# Variants of a minibinder against ribosomal protein eS19A

The target was small ribosomal subunit protein eS19A from Schizosaccharomyces pombe.

Target sequence: MAGVSVKDVDAQKFITAYAAFLKRSGKMTTPQWIDIVKTGTHKELAPYDPDWYYVRAAAIARHIYLRKQVGVGRLCKVYGGSVNRGMRPSHHRDGSGSVQRKVVQSLEKIGVLEKSDNGGRRISQQGQRDLDRIAYSLLEEESE

Starting binder sequence: DEMEEEEAAEQLEVDKIIFELMKKQIARIRRLVEREKRKNGGRLSRERKRDIKLAVKFFLARIRMAMYSEDLVEEVKARLEALVAVIDAQ

Here is the predicted structure of the unmutated complex.
């Protein structure tokens, strides 16, 4: 796929397409705690759909792909896992870093991410091929 | 700094994608309400009202795990609260 890069594709289109791929592949499981409250007497009702987990995973994978290597602490800062380091409180960023850590672990387990030499994460060779394939498919659709 | 601004913009774009998913989930709840009403002569039973409100409560509890933009979180909460108000008015 000469000349095609994830950078060349619209971020939202890429993230949406890769999230769908991750869900469809079946390899990436969502954490059990996402689903546990929807069980019991409400099986037929509109259960909570954890598709956002796949969107977060696609976004994190793209982010690491483009920046080559990223530490987990930095990912928590970028995607709402925050540390209030003496600045005025920001209620916008009180999200938990545990979601981001789980996403990184899930991507590593399926071989998309790998540990970097210095403790961060980088995209694996297999992950790079997967993301490049999604980008190529999207650019091919736009040429129609 | 510029890196923080770029990363904040990336976070917002991701939240917009998730916001669309949240809107679809709300629409699914509305369709289920309509289906349940058709099954019961145009009204929700007290038990069905309770079950649907529990599903909405579960959804409300999970918004901040999924999205971090306060404006978008509040919009999803407002839509869910409006749905509950319609259900309670029945």
């Amino acid at each position: 796929m000469a000349g095609v890069s994830v950078k060349d594709v619209d971020a939202q289109k890429f993230i949406t397409a890769y999230a769908a791929f991750l869900k469809r592949s079946g390899k990436m499981t969502t954490p059990q705690w996402i689903d546990i409250v929807k069980t019991g007497t409400h099986k037929e009702l509109a259960p909570y759909d954890p598709d956002w987990y796949y969107v977060r995973a696609a976004a994190i994978a793209r982010h690491i792909y483009l920046r080559k290597q990223v530490g987990v602490g930095r990912l928590c800062k970028v995607y709402g896992g925050s540390v209030n380091r003496g600045m005025r409180p920001s209620h916008h960023r009180d999200g938990s870093g545990s979601v981001q850590r789980k996403v990184v672990q899930s991507l590593e387990k399926i071989g998309v991410l790998e540990k970097s030499d210095n403790g961060g994460r980088r995209i694996s060779q297999q992950g790079q091929r997967d993301l490049d394939r999604i980008a190529y498919s999207l650019l091919e659709e736009e040429s129609e | 700094d510029e890196m923080e601004e770029e990363e904040a913009a990336e976070q917002l774009e991701v939240d917009k994608i998730i916001f669309e998913l949240m809107k679809k989930q709300i629409a699914r709840i509305r369709r289920l309400v309509e289906r349940e009403k058709r099954k019961n002569g145009g009204r929700l039973s007290r038990e069905r009202k309770r079950d649907i409100k529990l599903a909405v409560k579960f959804f409300l509890a999970r918004i901040r795990m999924a999205m971090y933009s306060e404006d978008l979180v509040e919009e999803v909460k407002a839509r869910l609260e409006a749905l509950v108000a319609v259900i309670d008015a029945q």

All structures and binding effects here were computed, and only experiments could confirm them.

1. The first variant was E13L/M22F. In the binder's first helix, E13 had hydrogen-bonded to target Q12, while M22 had only grazed target W52. The result was a predicted gain in binding, and this became the working design. L13 lay against target A11 and Q12, and F22 against target W52. Better nonpolar packing probably helped, though neither mutation could be credited alone.

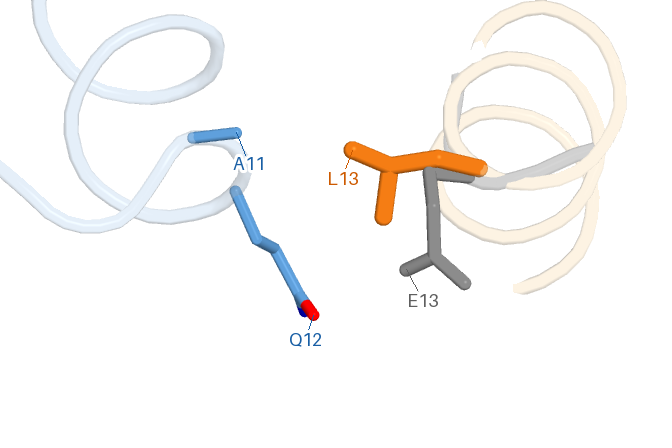
E13L beside target A11 and Q12, with the old side chain in gray, the new one in orange and target residues in blue. The close-ups each come from a single predicted structure, whose polar contacts are dashed; the text counts only contacts that most of the models share.

2. Next came E10I/R28M, also in the first helix. E10 had formed salt bridges with target R62 and R67 and hydrogen bonds with target H63 and Y79; R28 had scarcely reached target P47. The predicted loss was large, and the working design stood. The model could not place this binder reliably, so its contacts were unknown. Removing a carboxylate from a basic, polar patch was the likeliest cause, although R28M may have contributed.

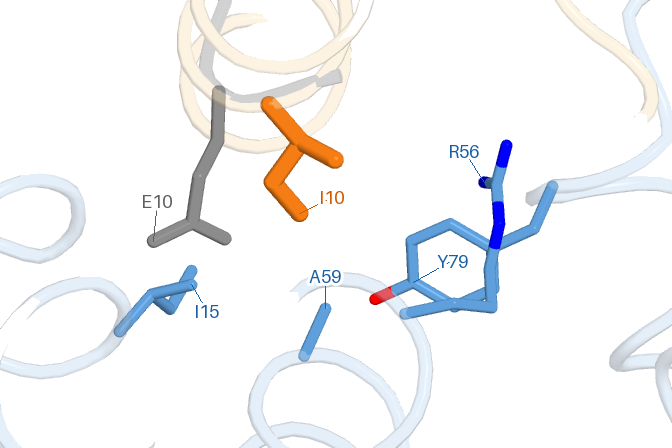
E10I with target I15, R56, A59 and Y79, with the old binder overlaid on the new pose.

3. M3Q/R48K changed M3, which had rested on target R74, and second-helix R48, which had paired with target E44 and touched target L45. Predicted binding stayed about level, and the variant was set aside. Q3 made only marginal contact, and K48 kept L45 but lost the salt bridge. New charge pairs from binder E4 and E7 may have compensated.

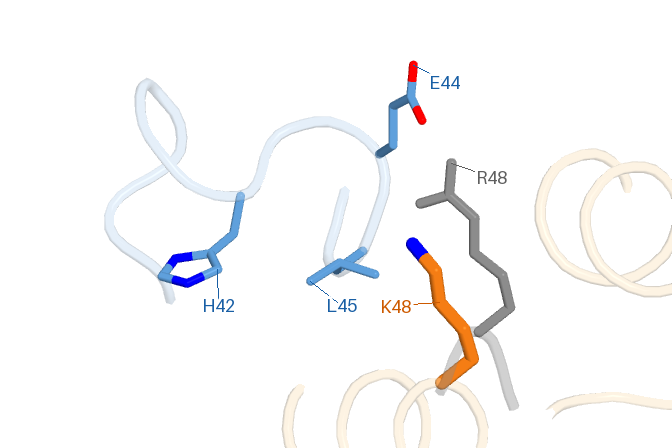
R48K near target H42, E44 and L45.

4. In Q11Y/I29M, both sites lay in the first helix, where Q11 had contacted target Y79 and I29 target P47. The pair was predicted to impair binding and was dropped. Both contacts survived, and Y11 added a hydrogen bond to target R85, so the local changes did not explain the loss. Elsewhere, binder R48 and I52 left target L45 and binder E6 left target R67, perhaps reflecting a poorer overall fit.

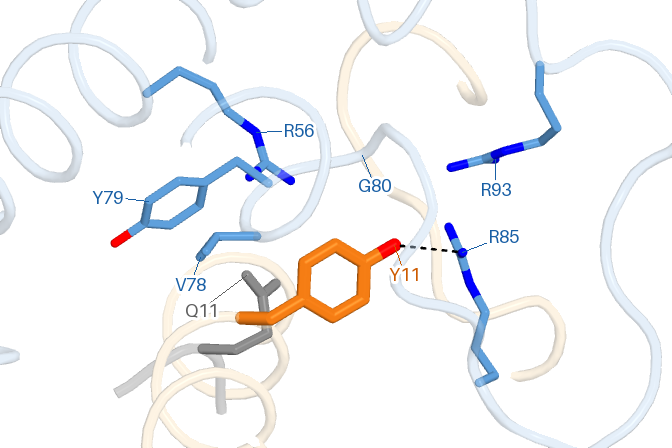
Q11Y among target residues including V78, Y79 and R85.

5. R48Y/R62Q replaced two arginines in the second helix. Binder R48 had engaged target E44 and L45, and binder R62 had leaned on target Y48. A slight predicted gain made this the working design. The new tyrosine packed against target H42 and L45, while Q62 met target W33 and hydrogen-bonded to target W52. A shorter, neutral amide plausibly suited these tryptophans, but its effect was not separated from the tyrosine's.

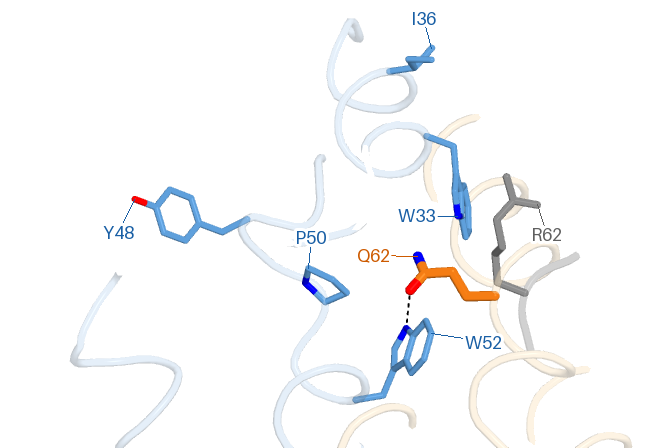
R62Q with target W33, I36, Y48, P50 and W52.

6. D1G/F59L altered the binder's first residue, which had no persistent target contact, and second-helix F59, which had brushed target P47. It was predicted to improve binding slightly, and both mutations joined the working design. Neither G1 nor L59 held a lasting contact with the target, leaving the gain unexplained.

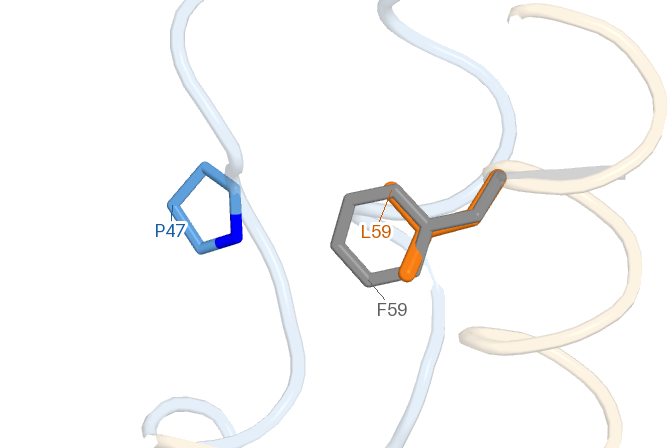
F59L and target P47.

7. E47D/F58S shortened two second-helix side chains. E47 had hydrogen-bonded to target T41 and touched target H42, and F58 had covered target V37. With little predicted change, the working design was retained. D47 hardly reached H42, while S58 contacted target I36 and P47. The large ring at position 58 appeared dispensable here.

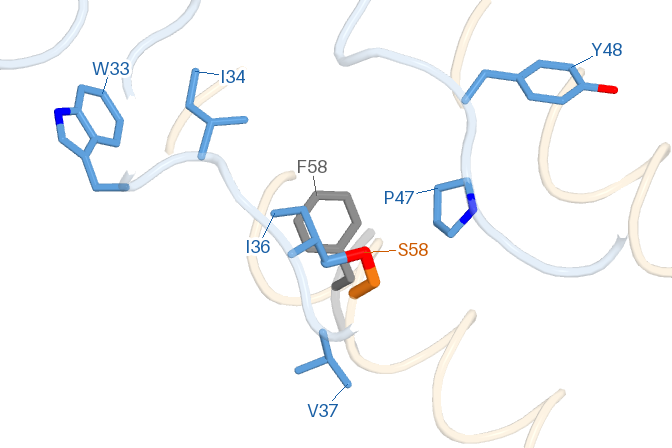
F58S amid target residues including I36, V37 and P47.

8. D15Q/I52Y involved both helices: D15 had formed a salt bridge with target R56, and I52 had sat against target L45. The prediction was essentially unchanged, and neither mutation was kept. Q15 had no stable partner, whereas Y52 stayed on L45. Either the salt bridge mattered little, or new hydrogen bonds from binder Q11 to the target backbone at K77 and V78 helped offset it.

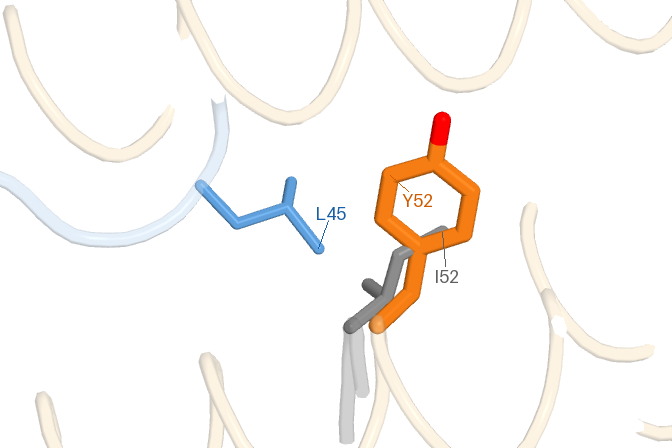
I52Y next to target L45.

9. L13Q/F58S put polar residues where L13 had touched target A11 and Q12 and F58 had touched target V37. Neither a gain nor a loss was predicted, so the working design remained. Q13 only skimmed A11, but S58 contacted target I36 and hydrogen-bonded to the backbone of V37. Binder F22 also regained contact with target W52, which may have balanced the lost leucine packing.

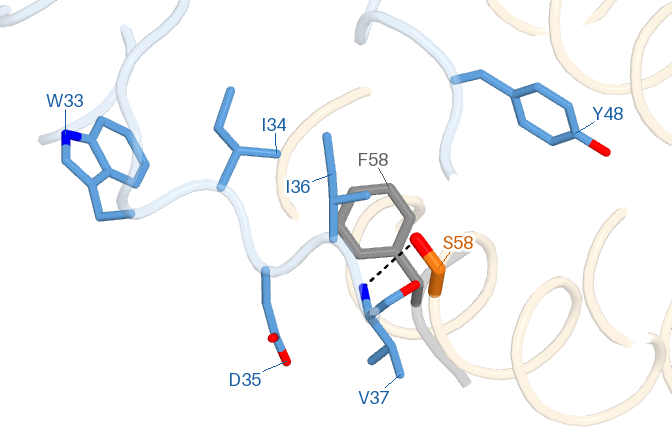
F58S with target W33, I34, D35, I36, V37 and Y48.

10. M65E/Y68A lay at the end of the second helix and in the following loop. M65 had contacted target W33, W52 and V99. Y68 had nestled among target R56, Y79, G80 and S96, hydrogen-bonding to target Q100 and the Y79 backbone. Predicted binding held about steady, and the variant was not adopted. E65 lay against target G95 and V99, while A68 kept only faint contacts. The tyrosine's extensive network apparently contributed less than its size suggested.

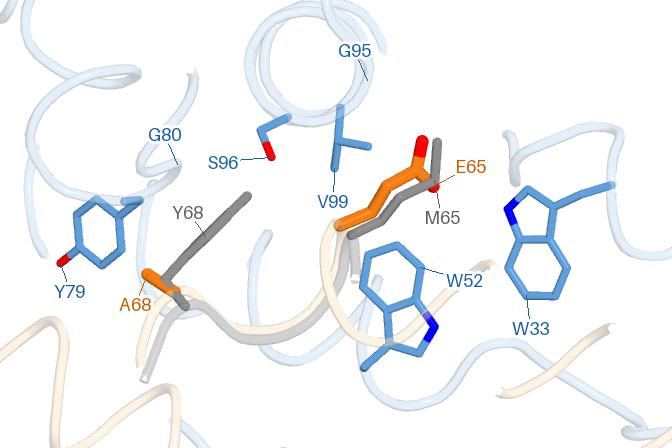
M65E and Y68A with target residues including W33, W52, Y79, G95 and V99.

11. E47N/Y48N changed neighbors in the second helix, where E47 had engaged target T41 and H42, and Y48 target H42 and L45. The predicted effect was neutral, leaving the working design in place. N47 lost regular contact, and N48 just reached H42. This tolerance hinted that the tyrosine was not essential to the earlier R48Y/R62Q gain.

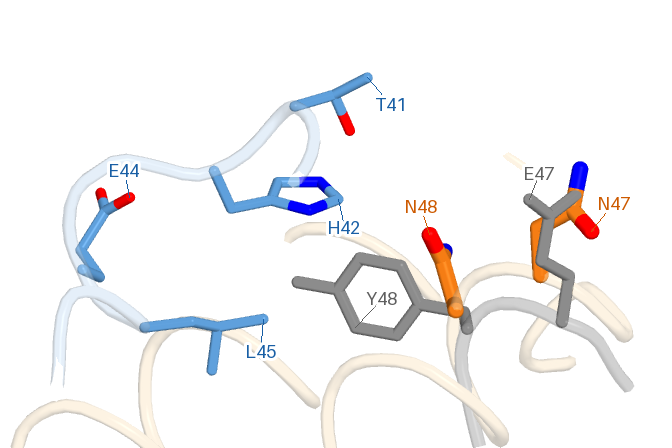
Y48N and E47N near target T41, H42, E44 and L45.

12. V14A/Y68A trimmed first-helix V14, which had rested on target A59, together with the loop tyrosine that had spanned target R56, Y79 and Q100. Binding was predicted to be much the same, and both mutations were left behind. Each alanine touched the target only lightly. New contacts from binder Q11 to target V78 and Y79 might have made up the difference.

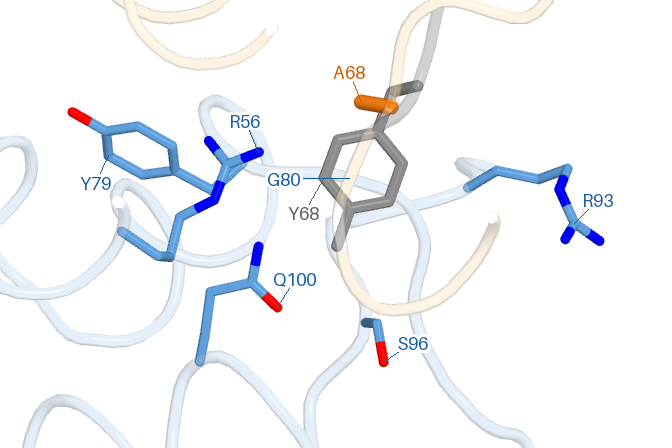
Y68A with target R56, Y79, G80, R93, S96 and Q100.

13. F58S/Y68A removed two binder rings, one from target V37 and the other from the surface around target Y79 and G80. No appreciable change was predicted, and the working design carried on. S58 still touched V37, and A68 formed a backbone hydrogen bond with target R85. Even together, the two rings seemed unnecessary.

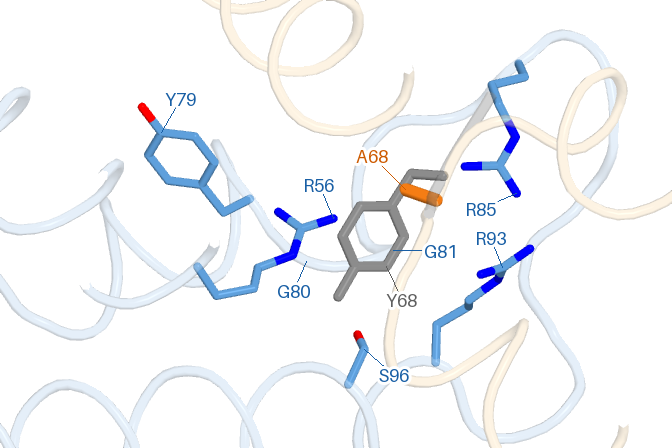
Y68A among target residues including R56, Y79, G80 and R85.

14. D51K/Y68A combined the same loop mutation, near target Y79, with a charge reversal in the second helix. Binder D51 had touched target G40 and hydrogen-bonded to target T41 and H42. The variant roughly matched the working design in predicted binding and was not taken forward. K51 retained a hydrogen bond to H42, A68 made no lasting contact, and the binder shifted on the target. That movement may have accommodated the longer side chain.

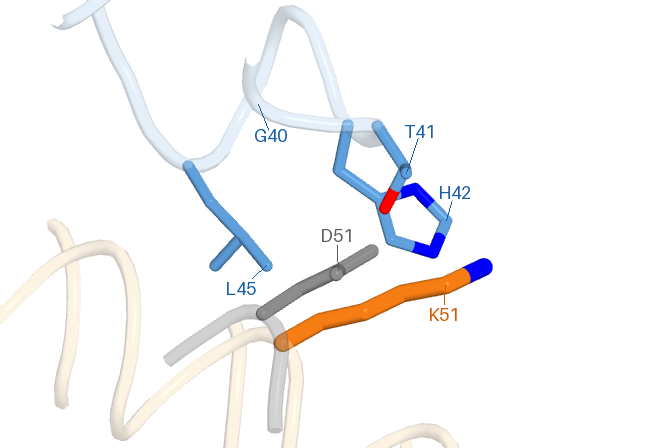
D51K beside target G40, T41, H42 and L45.

15. L13S/D15Y returned to the first helix, where L13 had packed against target A11 and Q12 and D15 had paired with target R56. A predicted loss followed, and the variant was discarded. S13 grazed Q12, and Y15 traded the salt bridge for a hydrogen bond to the backbone of target Y79. Glutamine had been tolerated at each site in separate variants, so the cost may have come from weakening both together, or from serine's small size or tyrosine's bulk.

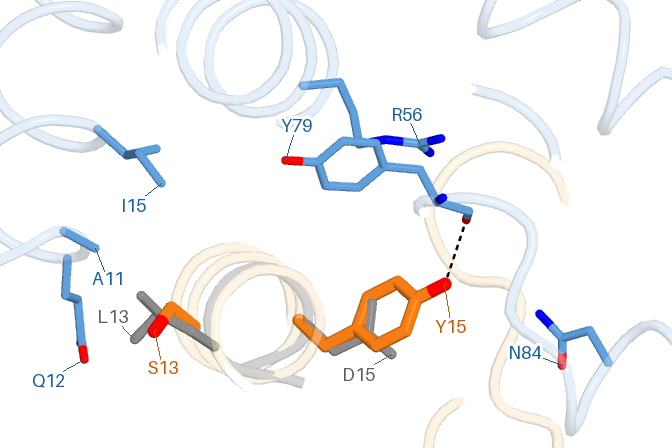
L13S and D15Y with target A11, Q12, I15, R56, Y79 and N84.

The best design overall was variant 6, which carried D1G/E13L/M22F/R48Y/F59L/R62Q and showed a large predicted gain over the start.

Final binder sequence: GEMEEEEAAEQLLVDKIIFELFKKQIARIRRLVEREKRKNGGRLSREYKRDIKLAVKFLLAQIRMAMYSEDLVEEVKARLEALVAVIDAQ

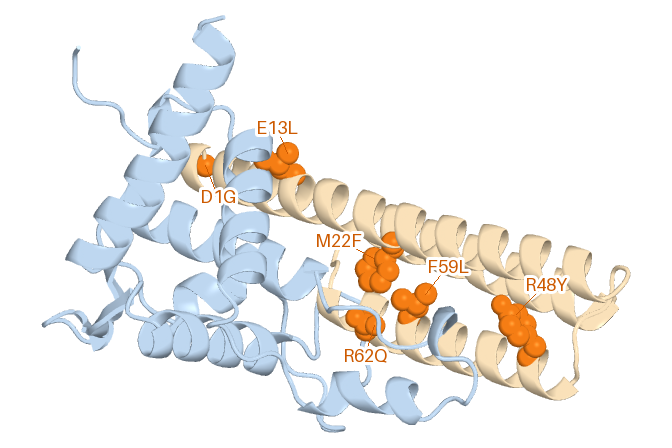
The final complex, with the target in pale blue, the binder in pale orange and side chains that differ from the start as orange spheres.

Taken together, the predictions favored a first helix with an acidic stretch followed by a nonpolar face. Binder E10, facing target H63, R67 and Y79, was the strongest candidate for an essential residue, with E6 and E7 adding salt bridges nearby. Binder I17, I18 and L21 covered the surface around target I15, W52 and V55, although they were never varied. Leucine at 13 with phenylalanine at 22 was favored, even though F22's contact came and went.

In the second helix, the predictions slightly preferred tyrosine at 48, beside target H42 and L45, paired with glutamine at 62, beside target W33 and W52. Binder positions 47, 51, 52, 58, 65 and 68 tolerated the replacements tried. The changes to avoid were those in the losing pairs: a nonpolar residue replacing the acid at 10 (E10I/R28M), a bulky ring at 11 (Q11Y/I29M), and giving up packing at 13 along with the charge at 15 (L13S/D15Y). Because mutations always came in pairs, each single-position preference remained an inference.